The target was FliT, the flagella biosynthesis chaperone for FliD, from Shewanella.

Target sequence (residues cited without a prefix): MVEVGVNEYINLLDDINSKALLVLDKINSVSAEDELSSSLVQELHELIEKRATLLQALVSDDDFTDREALEHQLILSQRLTVKSKKVLSHRLSLLHSNTAAKRQIKAYQAIESNR

Starting antibody Fv (heavy and light chains prefixed H: and L:, each numbered sequentially): VH: QVQLPESGPRLVKPSETLSLTCSVSGEPSKNSVSLFTWIRQHPGKGLEWIGNIFESGNTDYSPSLKTRLTISIDTSKNQFYLRLNSATAADTAVYYCARIQYDLRKYPDDVPNKVVWGQGTTVTVSS VL: DIVMTQSPLSLPVTPGEPASISCRSSQSVKDPWYDDGVDWYLQKPGQSPQLLIYLGILRASGVPDRFSGSGSGTYFTLKISRVEAEDVGVYYCMQSVDETSTFGQGTKVEIK

Computed backbone of the complex, before any changes:
Amino acid sequence: MVEVGVNEYINLLDDINSKALLVLDKINSVSAEDELSSSLVQELHELIEKRATLLQALVSDDDFTDREALEHQLILSQRLTVKSKKVLSHRLSLLHSNTAAKRQIKAYQAIESNR
Amino acid sequence: QVQLPESGPRLVKPSETLSLTCSVSGEPSKNSVSLFTWIRQHPGKGLEWIGNIFESGNTDYSPSLKTRLTISIDTSKNQFYLRLNSATAADTAVYYCARIQYDLRKYPDDVPNKVVWGQGTTVTVSS
Amino acid sequence: DIVMTQSPLSLPVTPGEPASISCRSSQSVKDPWYDDGVDWYLQKPGQSPQLLIYLGILRASGVPDRFSGSGSGTYFTLKISRVEAEDVGVYYCMQSVDETSTFGQGTKVEIK
């Protein structure tokens, strides 16, 4: 798709933002041990990756000069990042309560502490 | 660097307009978004938020100051401004400006920002 | 108007030990999409304020990883995992709700 207009990028981003909010709400409402929780986290990851690709394309478009639209996308990016980090933290907490996951938690914590 | 230029008065008479300019150095990038803020600190007290402005000109104002407050920006000069009408002794404070700059290209990994503060300027409102 | 209440107001610390400051808001954000926590600032003696944490959990550039933020709704916490001598000063939380920002009253951190 070589000729994606500015309005089309904005519409695609708005659609993805709405879907990501719905997926985040579903994750928060589903039992943590449910297999649906893992599926929803994967869906969220895919939405975030797609959003990042579209935003990079928009920012790289020399014809796009709408600073107000970029400011709006910044606010949404920050909020999506915060909410996604909270979901990851919550799932890590649940894995920590599972004795079978004890080694994974220690390895994960070592990786996070080295950042 | 964020600096407060000399054009703002350090002594303001009651009922007059308090005006400050914050000059921002550093080249803005097309891949970044900047938020500009004014805060103040009354003598012996904590911080008070005054307002924000984006590069687009969109503003957010403290409700207690909103009726007297104008924040504006001139991106061609890399300056943003504070105007507070009808000054009273209660407006005596140290005024700080800041720029918070966000890099949009790093969103998936981290949303890093770079914050630059002005050194602060003392404004006294007195007869 | 939002009221932000910090606790404690004064925090004597020993270098090398952890420290924690809390901040409570008089109101919470109605829309979960905009529940992004508080910002944390440090004002060292005689200096301009410095941003430490924004959006509740994100560290500002150059801020050491011993600083971390947490919390949601009306209760938020700044933690320092190992206090250093250069961490002294007044810490402020700030919440932005409905395009309005409000600082807490400050927590003075000083070495015992």
């Amino acid at each position: 798709m070589v000729e994606v207009g500015v309005n089309e990028y904005i519409n695609l981003l708005d659609d993805i933002n709405s879907k990501a909010l719905l997926v985040l709400d579903k994750i928060n409402s589903v039992s943590a041990e449910d297999e649906l929780s893992s599926s929803l986290v994967q869906e969220l990851h895919e939405l975030i990756e797609k959003r990042a690709t579209l935003l990079q394309a928009l920012v790289s478009d020399d014809d796009f000069t709408d600073r107000e639209a970029l400011e709006h996308q910044l606010i949404l990016s920050q909020r999506l990042t915060v909410k996604s980090k909270k979901v990851l933290s919550h799932r890590l907490s649940l894995l920590h309560s599972n004795t079978a996951a004890k080694r994974q938690i220690k390895a994960y914590q070592a990786i996070e502490s080295n950042r | 660097q964020v600096q407060l230029p000399e054009s703002g008065p350090r002594l303001v008479k009651p009922s007059e307009t308090l005006s400050l300019t914050c000059s921002v150095s550093g080249e803005p990038s097309k891949n970044s978004v900047s938020l500009f803020t004014w805060i103040r600190q009354h003598p012996g007290k904590g911080l008070e938020w005054i307002g924000n402005i984006f590069e687009s000109g969109n503003t957010d104002y403290s409700p207690s100051l909103k009726t007297r407050l104008t924040i504006s920006i001139d991106t061609s000069k890399n300056q943003f401004y504070l105007r507070l009408n009808s000054a009273t002794a209660a407006d005596t404070a140290v005024y700080y400006c800041a720029r918070i700059q966000y890099d949009l290209r790093k969103y998936p990994d981290d949303v890093p920002n770079k914050v630059v503060w002005g050194q602060g300027t003392t404004v006294t409102v007195s007869s | 108007d939002i009221v932000m209440t910090q606790s404690p107001l004064s925090l004597p610390v020993t270098p090398g030990e952890p420290a924690s400051i809390s901040c409570r808001s008089s109101q919470s954000v109605k829309d979960p999409w905009y529940d992004d926590g508080v910002d944390w600032y440090l004002q060292k003696p005689g200096q301009s304020p410095q941003l430490l944490i924004y959006l509740g959990i994100l560290r500002a550039s150059g801020v050491p990883d011993r600083f971390s933020g947490s919390g949601s709704g009306t209760y938020f916490t700044l933690k320092i995992s190992r206090v250093e001598a250069e961490d002294v000063g007044v810490y402020y939380c700030m919440q932005s709700v409905d395009e309005t920002s409000t600082f807490g009253q400050g927590t003075k951190v000083e070495i015992k």

Nothing was measured experimentally; all structures and binding effects are computational predictions.

The first variant, H:F54H/H:Y102I, was predicted to bind far more tightly than the starting design. In CDR-H2, H:His54 kept the packing of the phenylalanine against Glu71 and added a hydrogen bond to it. In CDR-H3, H:Ile102 rested on Ile75, whereas the tyrosine had lain against Leu74 and Gln78. The pose shifted, bringing H:Leu104 onto Arg67 and Glu71 but breaking the salt bridge from H:Lys30 to Asp62. A polar ring beside a carboxylate and an aliphatic group on a hydrophobic patch were both plausible sources of the gain. Both mutations were carried forward.

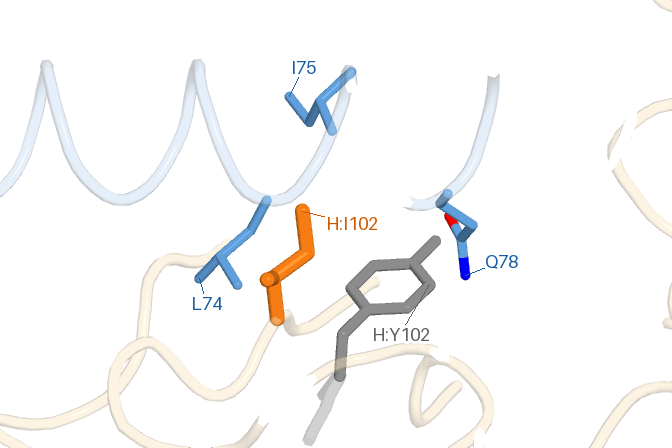
H:Y102I beside Leu74, Ile75 and Gln78, with the old side chain in gray, the new one in orange and target residues in blue. Dashes in these pictures mark polar contacts in a single prediction; the description keeps to bonds found in a majority of the models.

H:L104S/L:Y34V ranked about level with the best design so far and was not retained. H:Ser104 contacted Leu74 in place of the leucine's Arg67, Leu70 and Glu71, while L:Val34 in CDR-L1 only grazed Arg79, on which the tyrosine had packed. A shift in pose restored the salt bridge between H:Lys30 and Asp62, which may have offset the reduced packing.

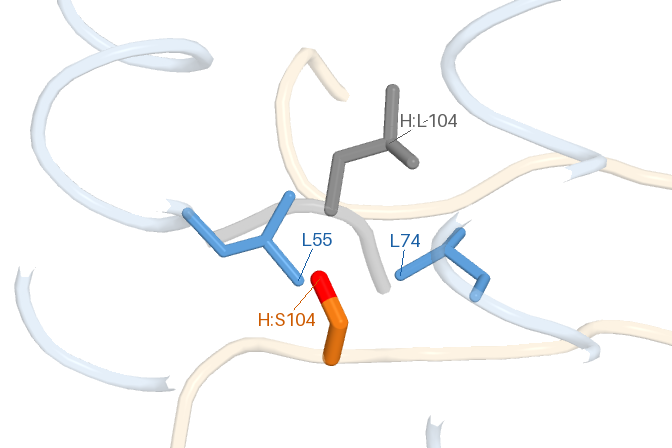
H:L104S near Leu55 and Leu74, with the old binder laid onto the new pose.

Predicted affinity was essentially unchanged by H:P108E/L:P32N, which was set aside. H:Pro108 in CDR-H3 had packed against Leu74, but the glutamate found no steady partner. In CDR-L1, L:Asn32 brushed Leu21 and lacked the proline's backbone hydrogen bond to Lys83. New contacts, from H:Tyr107 to Leu74 and from L:Asp36 to Lys86, possibly compensated.

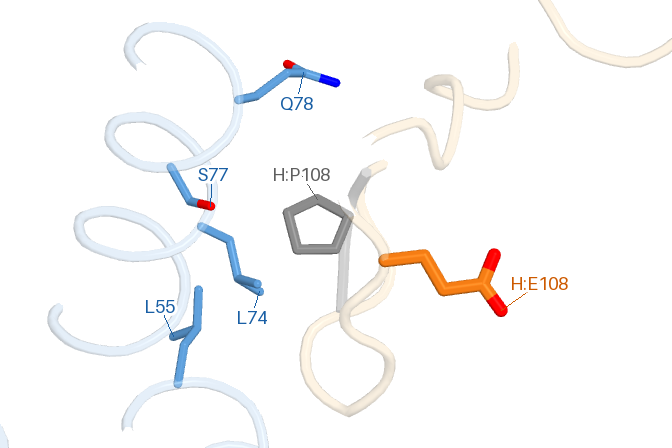
H:P108E with Leu55, Leu74, Ser77 and Gln78.

The variant H:D103F/L:D35W was expected to be a far weaker binder and was discarded. H:Asp103 in CDR-H3 had made only marginal contact with Leu74, whereas L:Asp35 in CDR-L1 had formed a salt bridge with Lys83. The variant could not be placed reliably on the target, so the loss of that charge pair and the added aromatic bulk remained only candidate explanations.

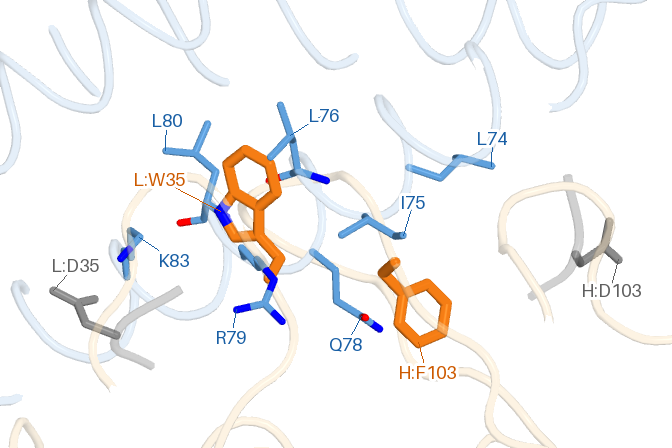
L:D35W and H:D103F laid onto the earlier design's pose, with target residues including Leu74, Arg79 and Lys83.

With H:K30R/H:D109N, predicted affinity was higher. H:Lys30 in CDR-H1 had made a backbone hydrogen bond to Arg67. The arginine instead packed against Asp62, formed a salt bridge with it and hydrogen-bonded to the backbone of Ser60, as suits a guanidinium group able to donate in several directions. H:Asn109 in CDR-H3 lightly touched Ala52 and Gln56, where the aspartate had lacked steady contact. The pose also shifted, moving H:Leu104 onto Leu55. The contacts pointed toward the arginine, although its effect was not isolated, and both mutations joined the best design so far.

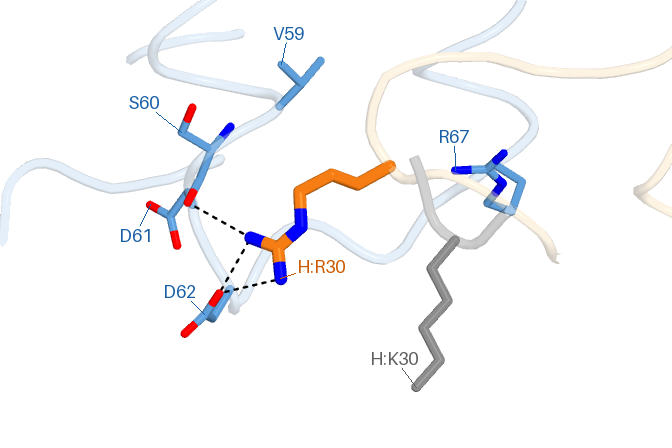
H:K30R near Ser60, Asp62 and Arg67, with the old binder laid onto the new pose.

The single mutation L:G37I ranked lower and was rejected. This CDR-L1 glycine had no stable contact with the target, and the isoleucine scarcely reached Arg79. The pose shifted, however, and H:Arg30 lost its links to Ser60 and Asp62. A branched side chain may have disturbed a loop conformation that glycine allowed, with consequences across the interface.

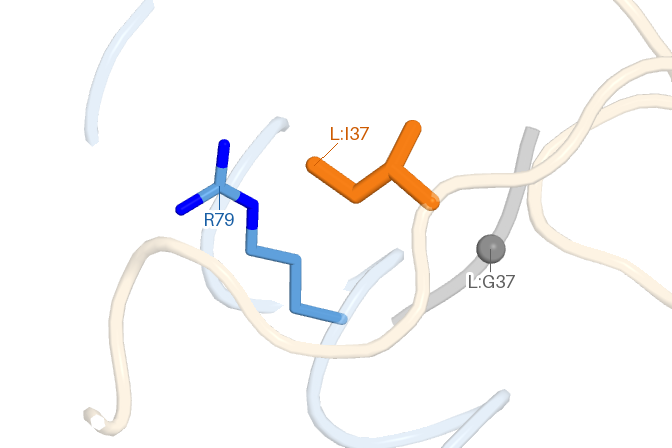
L:G37I beside Arg79.

H:S32Y/H:H54D was predicted to bind far more weakly and was dropped. H:Tyr32 in CDR-H1 preserved the serine's backbone hydrogen bond to Arg67. H:Asp54, by contrast, gave up the histidine's hydrogen bond to Glu71 and placed a negative charge next to that carboxylate, and H:Leu104 left Leu55 and Gln56. Repulsion was a likely cause, though the bulk of the tyrosine could have contributed.

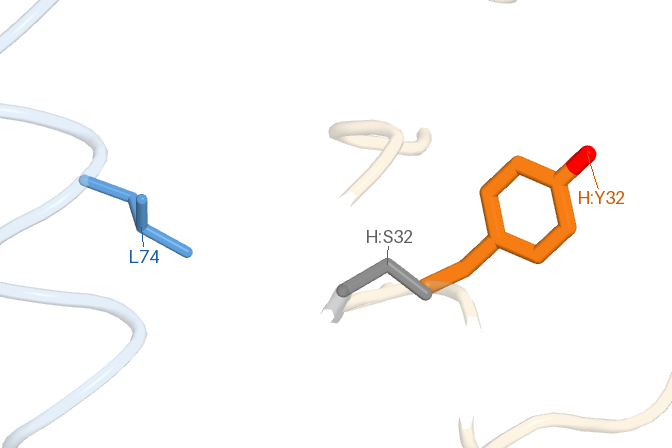
H:S32Y beside Leu74.

Predicted affinity was lower for H:S32D/L:D36S, which was not kept. H:Asp32 maintained the backbone hydrogen bond to Arg67, and L:Ser36 in CDR-L1 skimmed Arg79 and Lys86 just as the aspartate had. Elsewhere, H:Val111 lost its packing on Leu74. These contacts explained little, but removing an acid near two basic residues may have weakened a longer-range attraction.

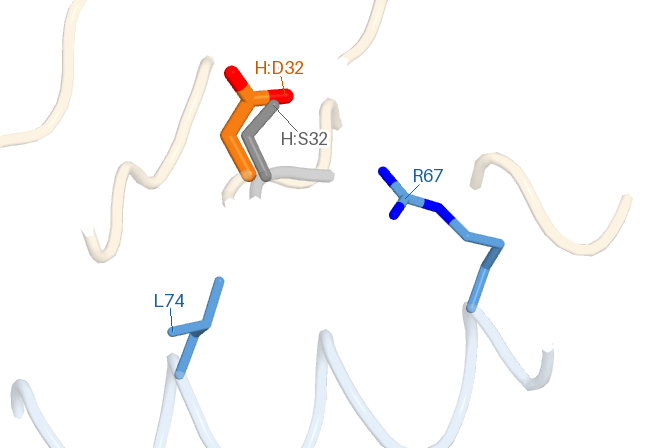
H:S32D with Arg67 and Leu74.

H:N31S/H:S56L was expected to bind about as well as the best design so far, which stayed in place. H:Ser31 in CDR-H1 remained, like the asparagine, at the fringe of Val59 and Leu74. In CDR-H2, H:Leu56 packed on Arg67, where the serine had merely grazed Glu68. Any benefit may have been cancelled in the light chain, where L:Pro32 and L:Asp35 lost their polar contacts with Lys83.

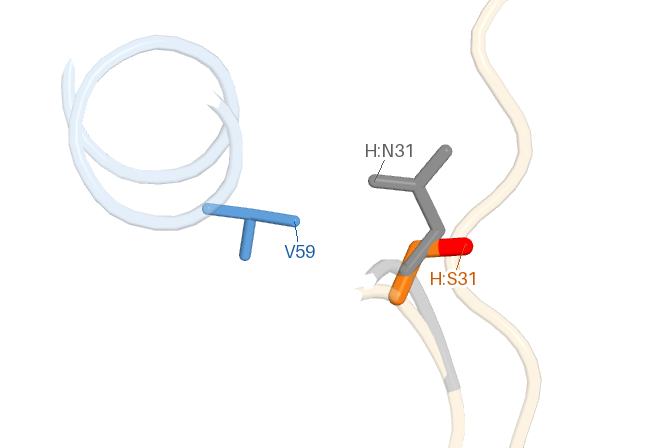
H:N31S beside Val59.

The pair H:R30Q/H:H54R left the ranking much the same and was not adopted. H:Gln30 exchanged the contacts with Ser60 and Asp62 for a hydrogen bond to the backbone of Phe64, while H:Arg54 replaced the histidine's hydrogen bond to Glu71 with a salt bridge. A charge pair gained may have balanced a charge pair lost, or neither mutation may have mattered much.

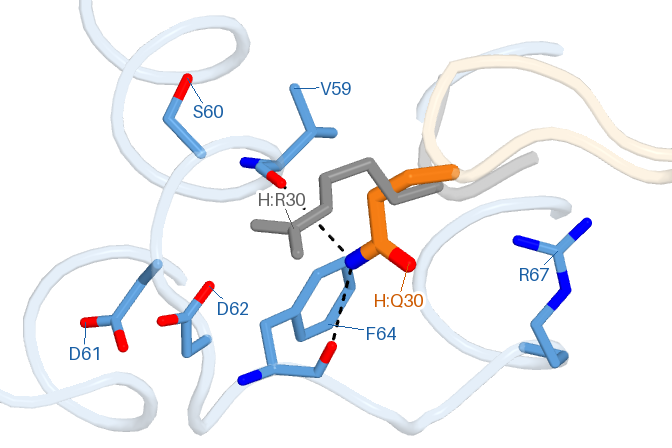
H:R30Q with Ser60, Asp62, Phe64 and Arg67.

L:I57L made no appreciable difference to predicted affinity, and the isoleucine was retained. This CDR-L2 residue had packed against Val82, Lys85 and Lys86, and the leucine kept Val82 and Lys85. Either aliphatic shape appeared adequate for a surface formed by a valine and the long side chains of lysines.

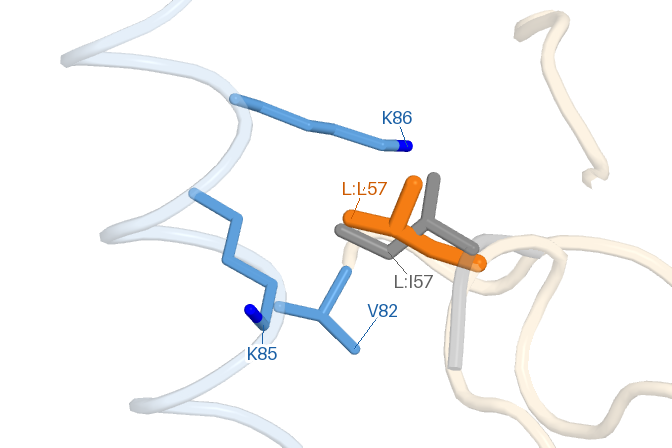
L:I57L with Val82, Lys85 and Lys86.

H:N109F/L:P32L ranked alongside the best design so far and did not replace it. H:Phe109 lost the asparagine's slight contact with Ala52 and Gln56 without finding another. L:Leu32 kept the backbone hydrogen bond to Lys83 and added packing on Leu21. That hydrophobic gain was perhaps offset in CDR-H3, where H:Leu104 left Val59 and H:Val111 left Leu74.

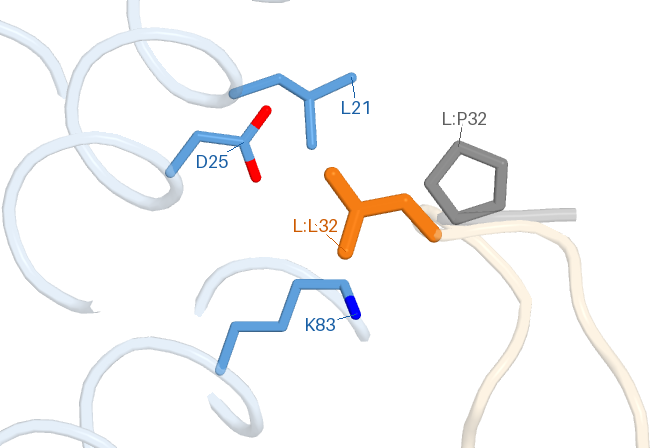
L:P32L with Leu21, Asp25 and Lys83.

Binding was predicted to be similar with H:H54Y, so the histidine stayed. The tyrosine packed on Glu71 without hydrogen-bonding to it, while H:Arg105 moved from Gln56 to Thr81. The histidine's hydrogen bond therefore seemed dispensable in this background, which cautioned against attributing the large gain of the first variant to that bond alone.

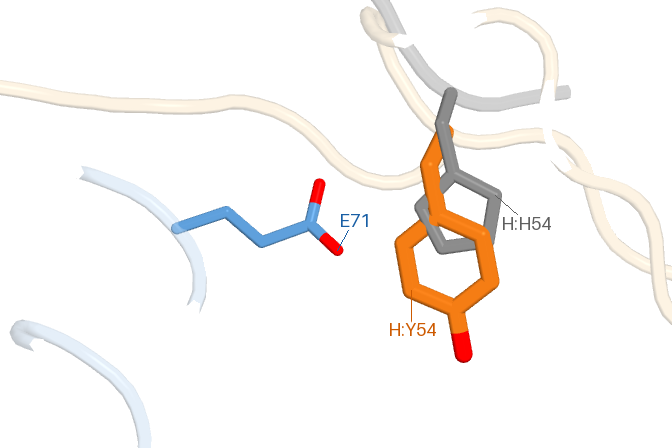
H:H54Y beside Glu71.

H:V33T/L:D35F ranked far lower and was discarded. H:Val33 in CDR-H1 had packed on Leu70 and Glu71, and L:Asp35 had paired with Lys83. The variant took a different pose, with H:Thr33 barely reaching Val82 and L:Phe35 lying on Leu55, Val59 and Leu74, a patch previously occupied by the heavy chain. As with L:D35W, an aromatic replacement for L:Asp35 accompanied a large predicted loss, but in neither case was it tested alone.

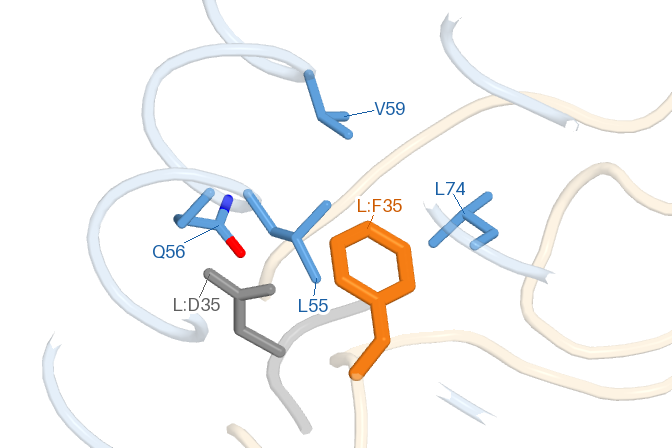
L:D35F with Leu55, Gln56, Val59 and Leu74, the old binder laid onto the new pose.

L:D36S/L:L58V was expected to be a weaker binder and was not carried forward. L:Ser36, like the aspartate, made only glancing contact with Arg79 and Lys86. In CDR-L2, L:Leu58 had packed on Val82 and Lys85, whereas the shorter valine hardly touched Val82. Lost packing was a reasonable explanation, yet both variants containing L:D36S ranked lower, so the missing charge may also have counted.

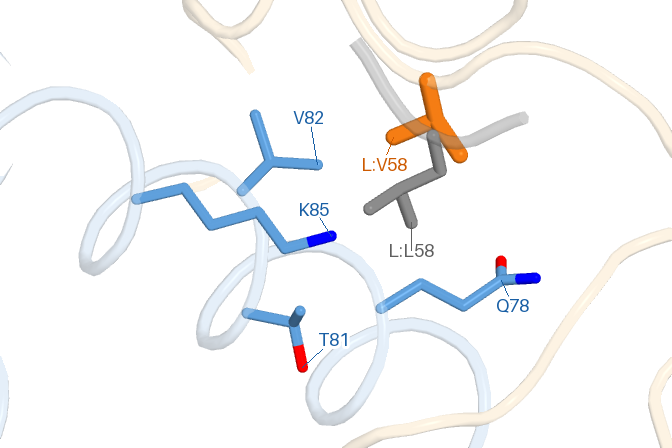
L:L58V with Gln78, Thr81, Val82 and Lys85.

Predicted affinity was far lower for H:R30E/H:R105L, which was rejected. H:Arg30 had engaged Ser60 and Asp62, and H:Arg105 in CDR-H3 had made a backbone hydrogen bond to Gln56; neither replacement held a steady contact. Because glutamine had been tolerated in place of H:Arg30, albeit alongside H:H54R, repulsion between the glutamate and the acidic Asp61–Asp62 loop may have mattered beyond the lost salt bridge. The share due to H:R105L could not be separated.

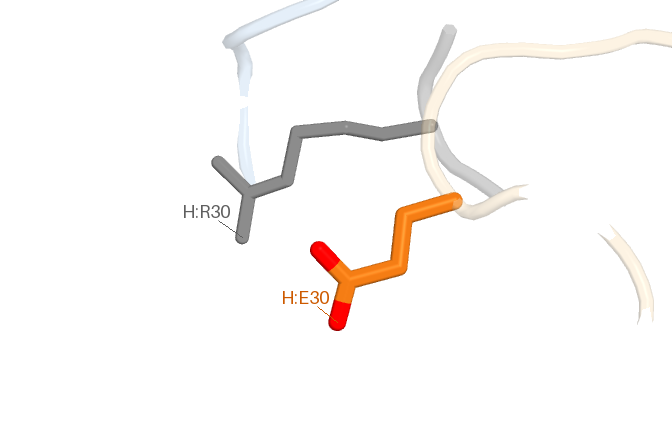
H:R30E, with the old binder laid onto the new pose and no target residue close enough to be drawn.

The variant L:W33Y was predicted to bind more tightly, and the mutation was kept. The CDR-L1 tryptophan had covered Asn17, Leu21, Leu76, Arg79 and Leu80. The smaller tyrosine packed on Leu21 and took over from L:Pro32 the backbone hydrogen bond to Lys83. Its neighbour L:Tyr34 gained packing on Leu21 and Leu76 and a hydrogen bond to Asn17, while L:Asp35 exchanged its salt bridge with Lys83 for one with Lys86. The smaller ring apparently let the loop settle so that adjacent tyrosines shared the patch.

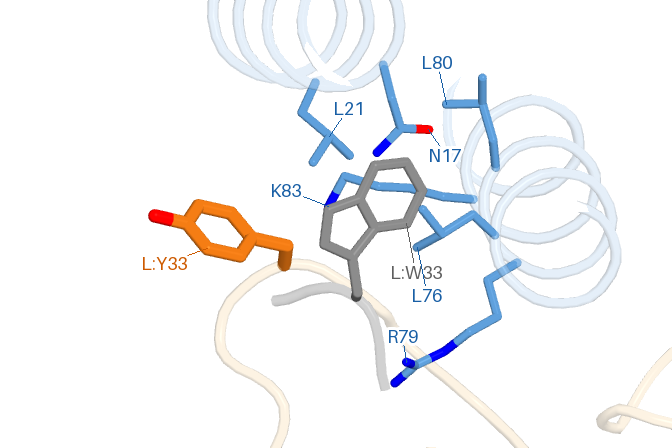
L:W33Y with Asn17, Leu21, Leu76, Arg79, Leu80 and Lys83.

The best design overall thus carried H:K30R/H:F54H/H:Y102I/H:D109N/L:W33Y. It ranked far higher than the starting design, and its interface was predicted with confidence.

Final sequence: VH: QVQLPESGPRLVKPSETLSLTCSVSGEPSRNSVSLFTWIRQHPGKGLEWIGNIHESGNTDYSPSLKTRLTISIDTSKNQFYLRLNSATAADTAVYYCARIQIDLRKYPNDVPNKVVWGQGTTVTVSS VL: DIVMTQSPLSLPVTPGEPASISCRSSQSVKDPYYDDGVDWYLQKPGQSPQLLIYLGILRASGVPDRFSGSGSGTYFTLKISRVEAEDVGVYYCMQSVDETSTFGQGTKVEIK

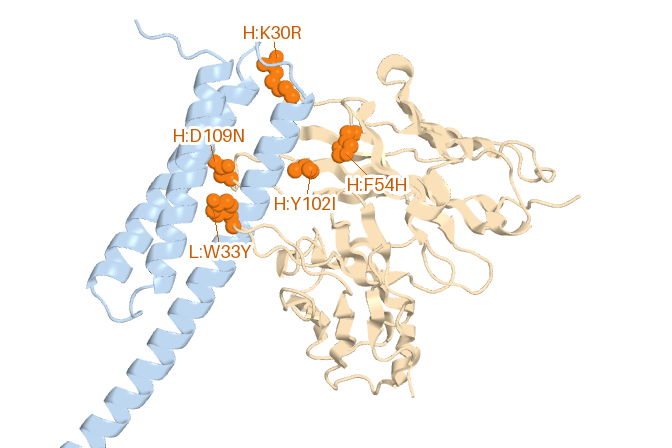
The final complex, with the target in pale blue, the binder in pale orange and side chains that differ from the start as orange spheres.

Taken together, the predictions favored a binder that covered the hydrophobic helical surface of FliT and complemented the charges around it. Aliphatic side chains supplied much of the packing: H:Val33 on Leu70, H:Ile102 on Leu74 and Ile75, H:Leu104 on Leu55, Val59 and Leu74, H:Val111 on Leu74, and L:Leu55, L:Ile57 and L:Leu58 around Val82. The Leu21 patch was better served by L:Tyr33 than by tryptophan, with L:Tyr34 alongside. On the acidic side, the favored design set H:Arg30 against Asp62 and H:His54 against Glu71, where tyrosine and, in a paired variant, arginine were also tolerated. Basic residues were met by acids, Arg67 by H:Glu55, and Arg79 and Lys86 by L:Asp31, L:Asp35 and L:Asp36.

The predictions disfavored isoleucine in place of L:Gly37. On the less certain evidence of paired mutations, they also argued against acids facing Asp62 or Glu71, aromatic replacements for L:Asp35, removing the charge of L:Asp36, replacing H:Ser32 and shortening L:Leu58.